Antibody Fv variants against methionine--tRNA ligase

Target, methionine--tRNA ligase (possibly a single domain): MERINYEDFKKVNLKIATIRSAINIDKSKNLIKLQIDLGTEERQILAGIKQYYKPEDLVGKQIVVVTNLKPATLMGEKSDGMLLAADIDGEPILLNLDKPVPPGTEVK

Starting Fv: VH: QVQLVQSGAEVKKPGASVKVSCKAFGYDFYLHTMHWVRQAPGQGLEWVGWIRGYNAITNYAQKFQGRVTMTRDTSISTAYMELSRLRSDDTAVYYCARQNITTYGLDIWGQGTMVTVSS VL: DIQMTQSPSSVSASVGDRVTIACRASESIFNTVNWYQQRPGKAPQLLIYAASFLASGVPSRFSGSGSGTDFTLTINSLQPEDFATYYCQQSKNYIWTFGGGTKLEIK

Predicted starting complex, target first:
């Protein structure tokens, strides 16, 4: 397994976001559309967690987000970031904080 | 017990400034955003702005830009709102209110501070 | 700024009635709407957040609905303590705004 330098890791910007809104994408089996607060800005991201999470259970939840990915368009919707989850055989398990923090808090 | 306690009523002349304080009890002031909301006599609620506890970043309603300054002192869990160049239509009760971190509701309100601006 | 238009400005009702209060945003705000109750002489109190979730300690006769631009607060079976002024408020972005309020009066 190739090792990376700390400088390479520092290129990845990780922040805590609060989910403000979550809506299923009807034509997608996997995607939920999230409106998130990153403390200094709001964004939309798409997450492949629909089969395991209901939108109503996501509102107010805090998640870890990669904030400096190039934007993508999936199923006609813009995604400007990526949430992080543990992956067990394709099942995403969202990362939790042991206590709430301000949106936009850096993860390092 | 979670609560917000505001400074007492103020009477000011037009052109003066007022600084209202809001002391937080029973929660981690540093982690929350504090809002200021005013209500003129017989009128509705009007949002003035907010200040974030841990980094003092602020956002103000457009009509108050240039006249309002919000500050805080985390060592005594206290937020402040200063409004300058007062005029008679600034007469109102000024509330501080805590933003809940996850719900984004204003779930705890101070008792309000009456500010009267008259000649 | 996002404008929040509340209707009606006042409503008269009796104990036991069902009342619905409407709020419209000037642009889509998803579900980022809070509702507050203010009794005379008191500070406002949070009732509903994220359009439809009850705040802690709020009776189940209160409910909220809507998304996008059109939102409602419903009070089922009014109680004497429910005669107050109600405000919607948007929190979509960092500049918040309140609706103009709806005064609920006893008939």
């Amino acid at each position: 397994m190739e090792r990376i330098n700390y400088e390479d890791f520092k290129k990845v910007n990780l922040k805590i976001a609060t989910i403000r809104s979550a809506i299923n994408i009807d034509k997608s089996k996997n995607l939920i559309k999230l409106q998130i607060d990153l403390g200094t800005e709001e964004r939309q991201i798409l997450a492949g967690i629909k089969q395991y999470y209901k939108p109503e259970d996501l509102v107010g939840k805090q998640i870890v987000v990669v904030t400096n990915l190039k934007p993508a368009t999936l199923m006609g919707e813009k995604s400007d970031g990526m949430l992080l989850a543990a992956d067990i055989d394709g099942e995403p398990i969202l990362l939790n904080l042991d206590k709430p923090v301000p949106p936009g808090t850096e993860v390092k | 017990q979670v609560q917000l306690v505001q400074s007492g009523a103020e009477v000011k002349k037009p052109g003066a400034s007022v600084k209202v304080s809001c002391k937080a009890f029973g929660y981690d002031f540093y982690l929350h955003t504090m809002h200021w909301v005013r209500q003129a006599p017989g009128q509705g609620l009007e949002w003035v702005g907010w200040i974030r506890g841990y980094n003092a970043i602020t956002n103000y309603a457009q009509k108050f830009q240039g006249r309002v300054t919000m500050t805080r002192d985390t060592s005594i869990s206290t937020a402040y709102m200063e409004l300058s160049r007062l005029r008679s239509d600034d007469t109102a009760v000024y509330y501080c209110a805590r933003q809940n971190i996850t719900t984004y509701g204003l779930d705890i309100w101070g008792q309000g501070t009456m500010v009267t601006v008259s000649s | 700024d996002i404008q929040m238009t509340q209707s009606p400005s006042s409503v008269s009702a009796s104990v036991g009635d069902r009342v619905t209060i409407a709020c419209r945003a000037s642009e889509s705000i998803f579900n980022t709407v809070n509702w507050y109750q203010q009794r005379p002489g008191k500070a406002p109190q949070l009732l509903i957040y994220a359009a439809s979730f009850l705040a802690s300690g709020v009776p189940s006769r209160f409910s909220g609905s809507g998304s996008g631009t059109d939102f409602t607060l419903t009070i089922n079976s009014l109680q004497p303590e429910d005669f107050a002024t109600y405000y919607c408020q948007q929190s979509k972005n960092y500049i918040w705004t309140f609706g103009g309020g709806t005064k609920l009066e006893i008939k």

The site is mostly strand and loop. Target T18, R20, S21 and D37 lie on strands, G39 to E41 form a loop, and another loop carries P100, P102 and P103. The heavy chain meets the proline-rich loop and reaches R20 and D37, while the light chain touches R20, S21, D37 and the G39 loop.

Numbering is sequential along each chain and follows no antibody scheme. All structures and outcomes here are computed predictions, and none comes from an assay. Each mutant is built on and compared with the incumbent, the best design so far.

Mutant 1 changes Y to W at heavy position 54, where the tyrosine rests on target P102. It ranks far lower and is dropped. No reliable bound arrangement emerges, so there are no contacts to explain why the larger ring fares badly in this background.

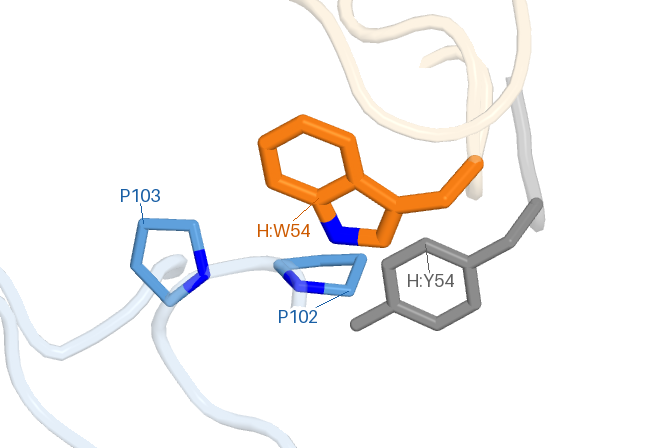
Heavy Y to W at position 54 near target P102 and P103, with the old side chain gray, the new one orange and target residues blue. Each close-up shows one of several predicted models, with close polar atoms joined by dashes; some don't hold up in repeat predictions, and the text doesn't count them.

Mutant 2 combines L to W at heavy position 31 with N to H at light position 31. The leucine touches target P102 and the asparagine target S21. Predicted affinity decreases sharply, and the incumbent stays. The Fv cannot be placed with confidence. Either bulkier side chain may crowd the interface, but their effects cannot be separated.

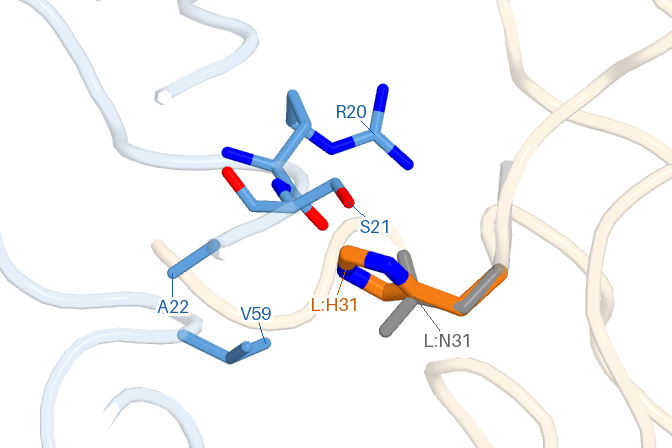
Light N to H at position 31, overlaid on the earlier design's pose, with target R20, S21, A22 and V59.

Mutant 3 changes T to L at light position 32, which lies against target R20. The predicted effect is positive, and this becomes the incumbent. Leucine keeps the same partner, and its larger nonpolar surface probably covers the arginine's hydrocarbon stem better.

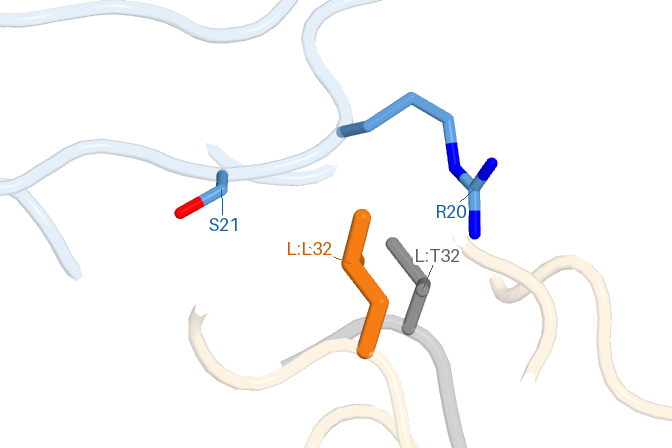
Light T to L at position 32, beside target R20 and S21.

Mutant 4 changes Y to R at heavy position 104. The tyrosine sits against target T18, R20 and D37 and hydrogen bonds to D37. The change is predicted to be severely damaging and is discarded. No dependable complex results. Arginine might pair with D37 in principle, but losing the ring and bringing positive charge near target R20 plausibly costs more.

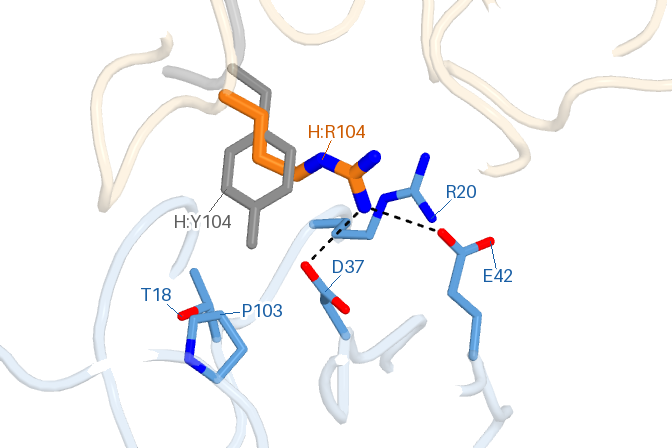
Heavy Y to R at position 104, with target T18, R20 and D37.

Mutant 5 pairs Y to W at heavy position 54 with N to Q at light position 31. In the incumbent, the tyrosine touches target P102 and the asparagine hydrogen bonds to target S21. The mutant is predicted to bind better, and both changes carry forward. Tryptophan spans target P102 and P103. Glutamine keeps the S21 bond, presses against that serine and reaches the target A22 backbone with a hydrogen bond. Ring packing on proline and a longer amide could both help. Since the same tryptophan ranks far lower in mutant 1, its effect seems to depend on light L32, light Q31 or both.

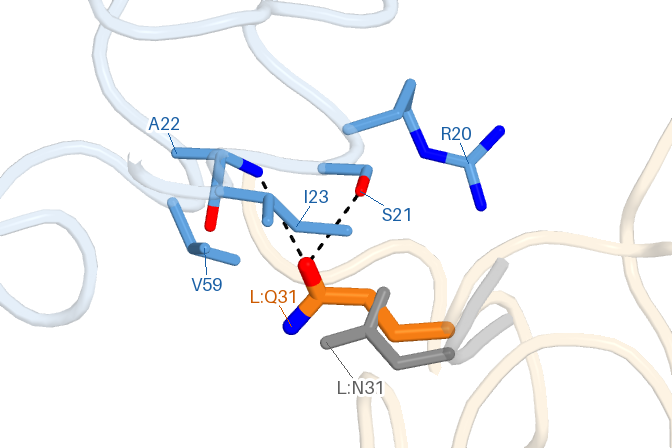
Light N to Q at position 31, with target R20, S21, A22 and I23.

Mutant 6 changes Y to N at heavy position 104, replacing the ring that meets target T18, R20 and D37. It ranks lower and is set aside. Asparagine touches and hydrogen bonds to R20, which also gains a bond to the heavy I101 backbone. However, the position loses T18 and D37, light S91 loses its bonds to R20, and heavy W54 leaves target P103. The new polar contacts apparently do not repay these losses.

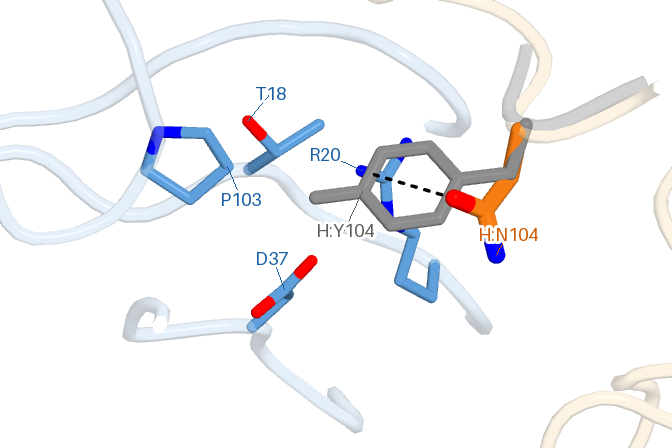
Heavy Y to N at position 104, with target T18, R20 and D37.

Mutant 7 changes N to Y at light position 93, whose backbone hydrogen bonds to target E42. Predicted affinity decreases, so asparagine stays. Tyrosine leans on E42 without the backbone bond, suggesting that packing is a poor substitute here.

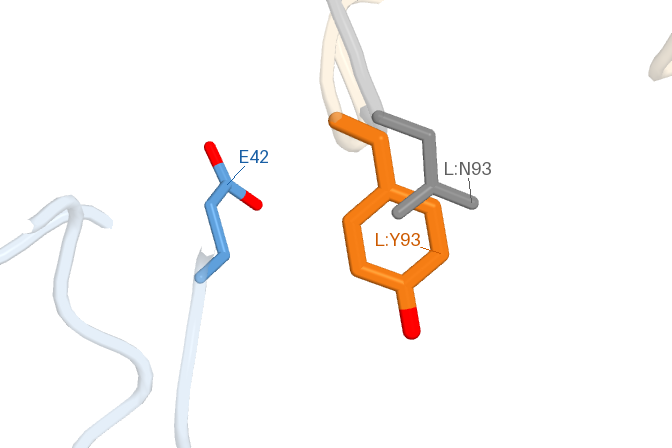
Light N to Y at position 93, beside target E42.

Mutant 8 changes Y to H at heavy position 104, the partner of target T18, R20 and D37. It is predicted to bind far worse and is not kept. Its placement on the target is uncertain. Histidine is aromatic but shorter, and may be unable to supply both the packing and the bond to D37.

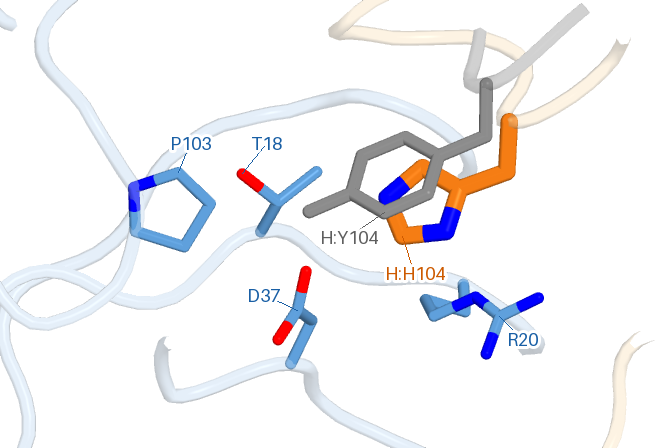
Heavy Y to H at position 104, with target T18, R20 and D37.

Mutant 9 changes A to Y at light position 50 and Y to N at light position 94. The alanine only grazes target V59. Light Y94 lies along target D37, T40, E41 and E42, hydrogen bonding to D37 and the backbone of G39 and E41. The predicted effect is strongly negative, and the incumbent holds. Light Y50 meets target S21 and V59 and bonds to the A22 backbone, while light F30 gains contact with S21 and light Q31 loses it. Light N94 makes no lasting contact. Uncovering the G39 loop is a likely cost, though the reshuffle around S21 may contribute.

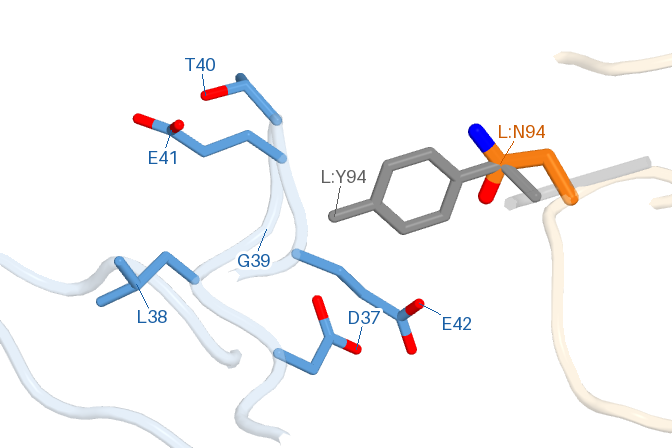
Light Y to N at position 94, with target D37 through E42.

Mutant 10 changes F to S at light position 53, which touches target E56 and V59, and Y to F at light position 94, which bonds to target D37 and the G39 loop. The pair is predicted to be tolerated, ranking about level, and the incumbent remains. Serine loses steady contact, while light F94 still covers target T40, E41 and E42 without hydrogen bonds. Unless the changes offset each other, both the light F53 contacts and the light Y94 hydroxyl appear dispensable.

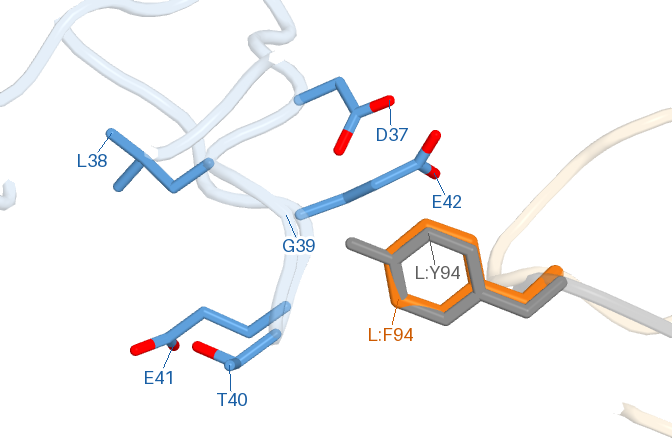
Light Y to F at position 94, with target D37 through E42.

Mutant 11 changes N to H at light position 93, the site of the backbone bond to target E42. It ranks far lower and is dropped. Histidine has no stable partner, neighbouring light Y94 loses target D37, and light Q31 shifts its packing from target S21 to I23. As both replacements lose the E42 bond, asparagine may help hold this binder loop in shape.

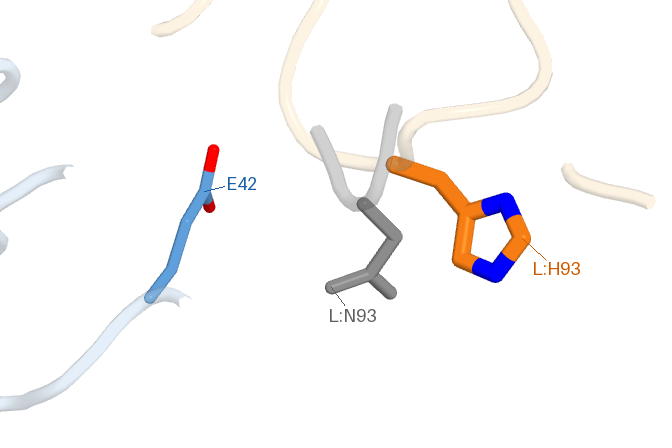
Light N to H at position 93, beside target E42.

Mutant 12 changes L to D at light position 32, where leucine rests on target R20. Predicted affinity decreases steeply, so leucine stays. No convincing binding mode appears. Although aspartate could form a salt bridge with arginine, this position seems to need nonpolar contact, and burying a charge there may be costly.

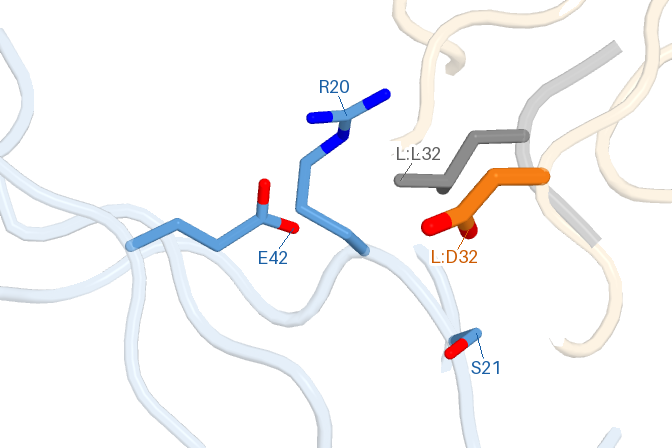
Light L to D at position 32, with target R20, S21 and E42.

Mutant 13 changes T to L at heavy position 102, where threonine touches target G60 in the incumbent. The change is predicted to be advantageous and carries forward. Leucine retains G60 and extends to target Q62 and P100, probably filling space that the shorter side chain leaves open.

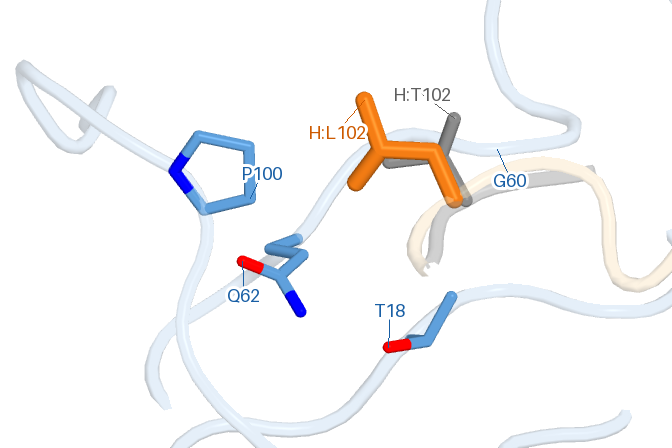
Heavy T to L at position 102, with target T18, G60, Q62 and P100.

Mutant 14 changes L to Q at heavy position 102 and Q to N at light position 31. The leucine contacts target G60, Q62 and P100, and light Q31 bonds to target S21 and the A22 backbone. The mutant is predicted to bind much worse, and neither change is kept. Heavy Q102 merely brushes G60, and light N31 keeps only the S21 bond. Light L32 gains S21, but heavy I101 loses target V101 and light N93 its bond to target E42. Poorer nonpolar packing and a shorter amide may share the cost.

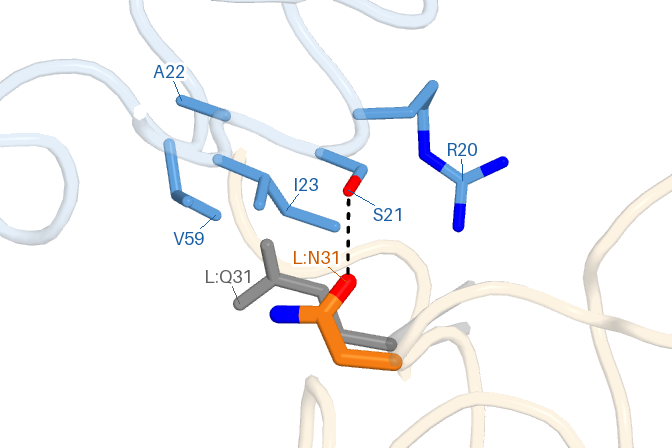
Light Q to N at position 31, with target R20, S21, A22 and I23.

Mutant 15 changes L to M at heavy position 102, which meets target G60, Q62 and P100, and Y to L at light position 94, which covers target D37 and the G39 loop. The predicted effect is strongly negative, leaving the incumbent in place. Methionine retains only G60, and light L94 has no persistent contact. Heavy I101 leaves target V101, and the bonds from light Q31 to target A22 and light N93 to target E42 disappear. Shape seems to matter beyond hydrophobicity, although neither change is tested alone.

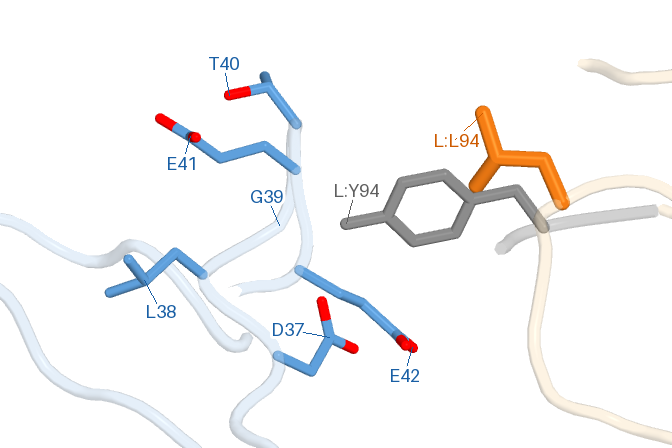
Light Y to L at position 94, with target D37 through E42.

The best design overall is mutant 13, carrying heavy W54 and L102 with light Q31 and L32. It ranks far higher than the start, and its interface is predicted with confidence.

Final Fv: VH: QVQLVQSGAEVKKPGASVKVSCKAFGYDFYLHTMHWVRQAPGQGLEWVGWIRGWNAITNYAQKFQGRVTMTRDTSISTAYMELSRLRSDDTAVYYCARQNILTYGLDIWGQGTMVTVSS VL: DIQMTQSPSSVSASVGDRVTIACRASESIFQLVNWYQQRPGKAPQLLIYAASFLASGVPSRFSGSGSGTDFTLTINSLQPEDFATYYCQQSKNYIWTFGGGTKLEIK

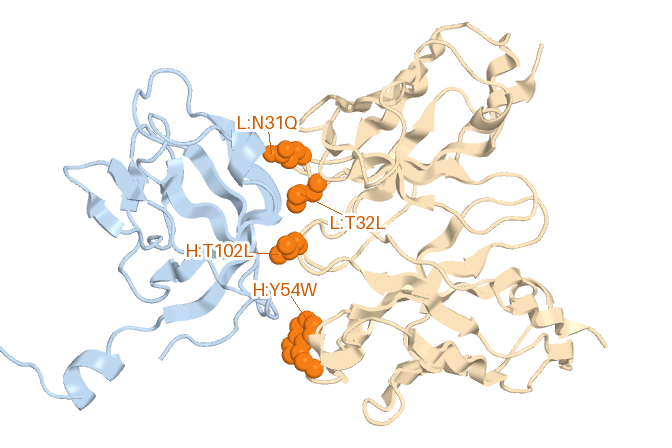
The final complex, with the target pale blue, the binder pale orange and side chains that differ from the start as orange spheres.

For this target, the predictions favor tyrosine at heavy 104, packed against target T18, R20 and D37 and bonded to D37. They favor leucine at light 32 against target R20, and at heavy 102 across target G60, Q62 and P100, each supported by a single change. Asparagine is preferred at light 93, with its backbone bonded to target E42. Evidence from paired changes is less direct, but points to an aromatic ring at light 94 over target T40 to E42, and to glutamine at light 31 reaching target A22 alongside tryptophan at heavy 54 on target P102 and P103.

The predictions disfavor R, N or H at heavy 104, aspartate at light 32, Y or H at light 93, and heavy W54 without the accompanying light changes. More tentatively, they argue against removing the ring at light 94 or placing a flexible Q or M at heavy 102.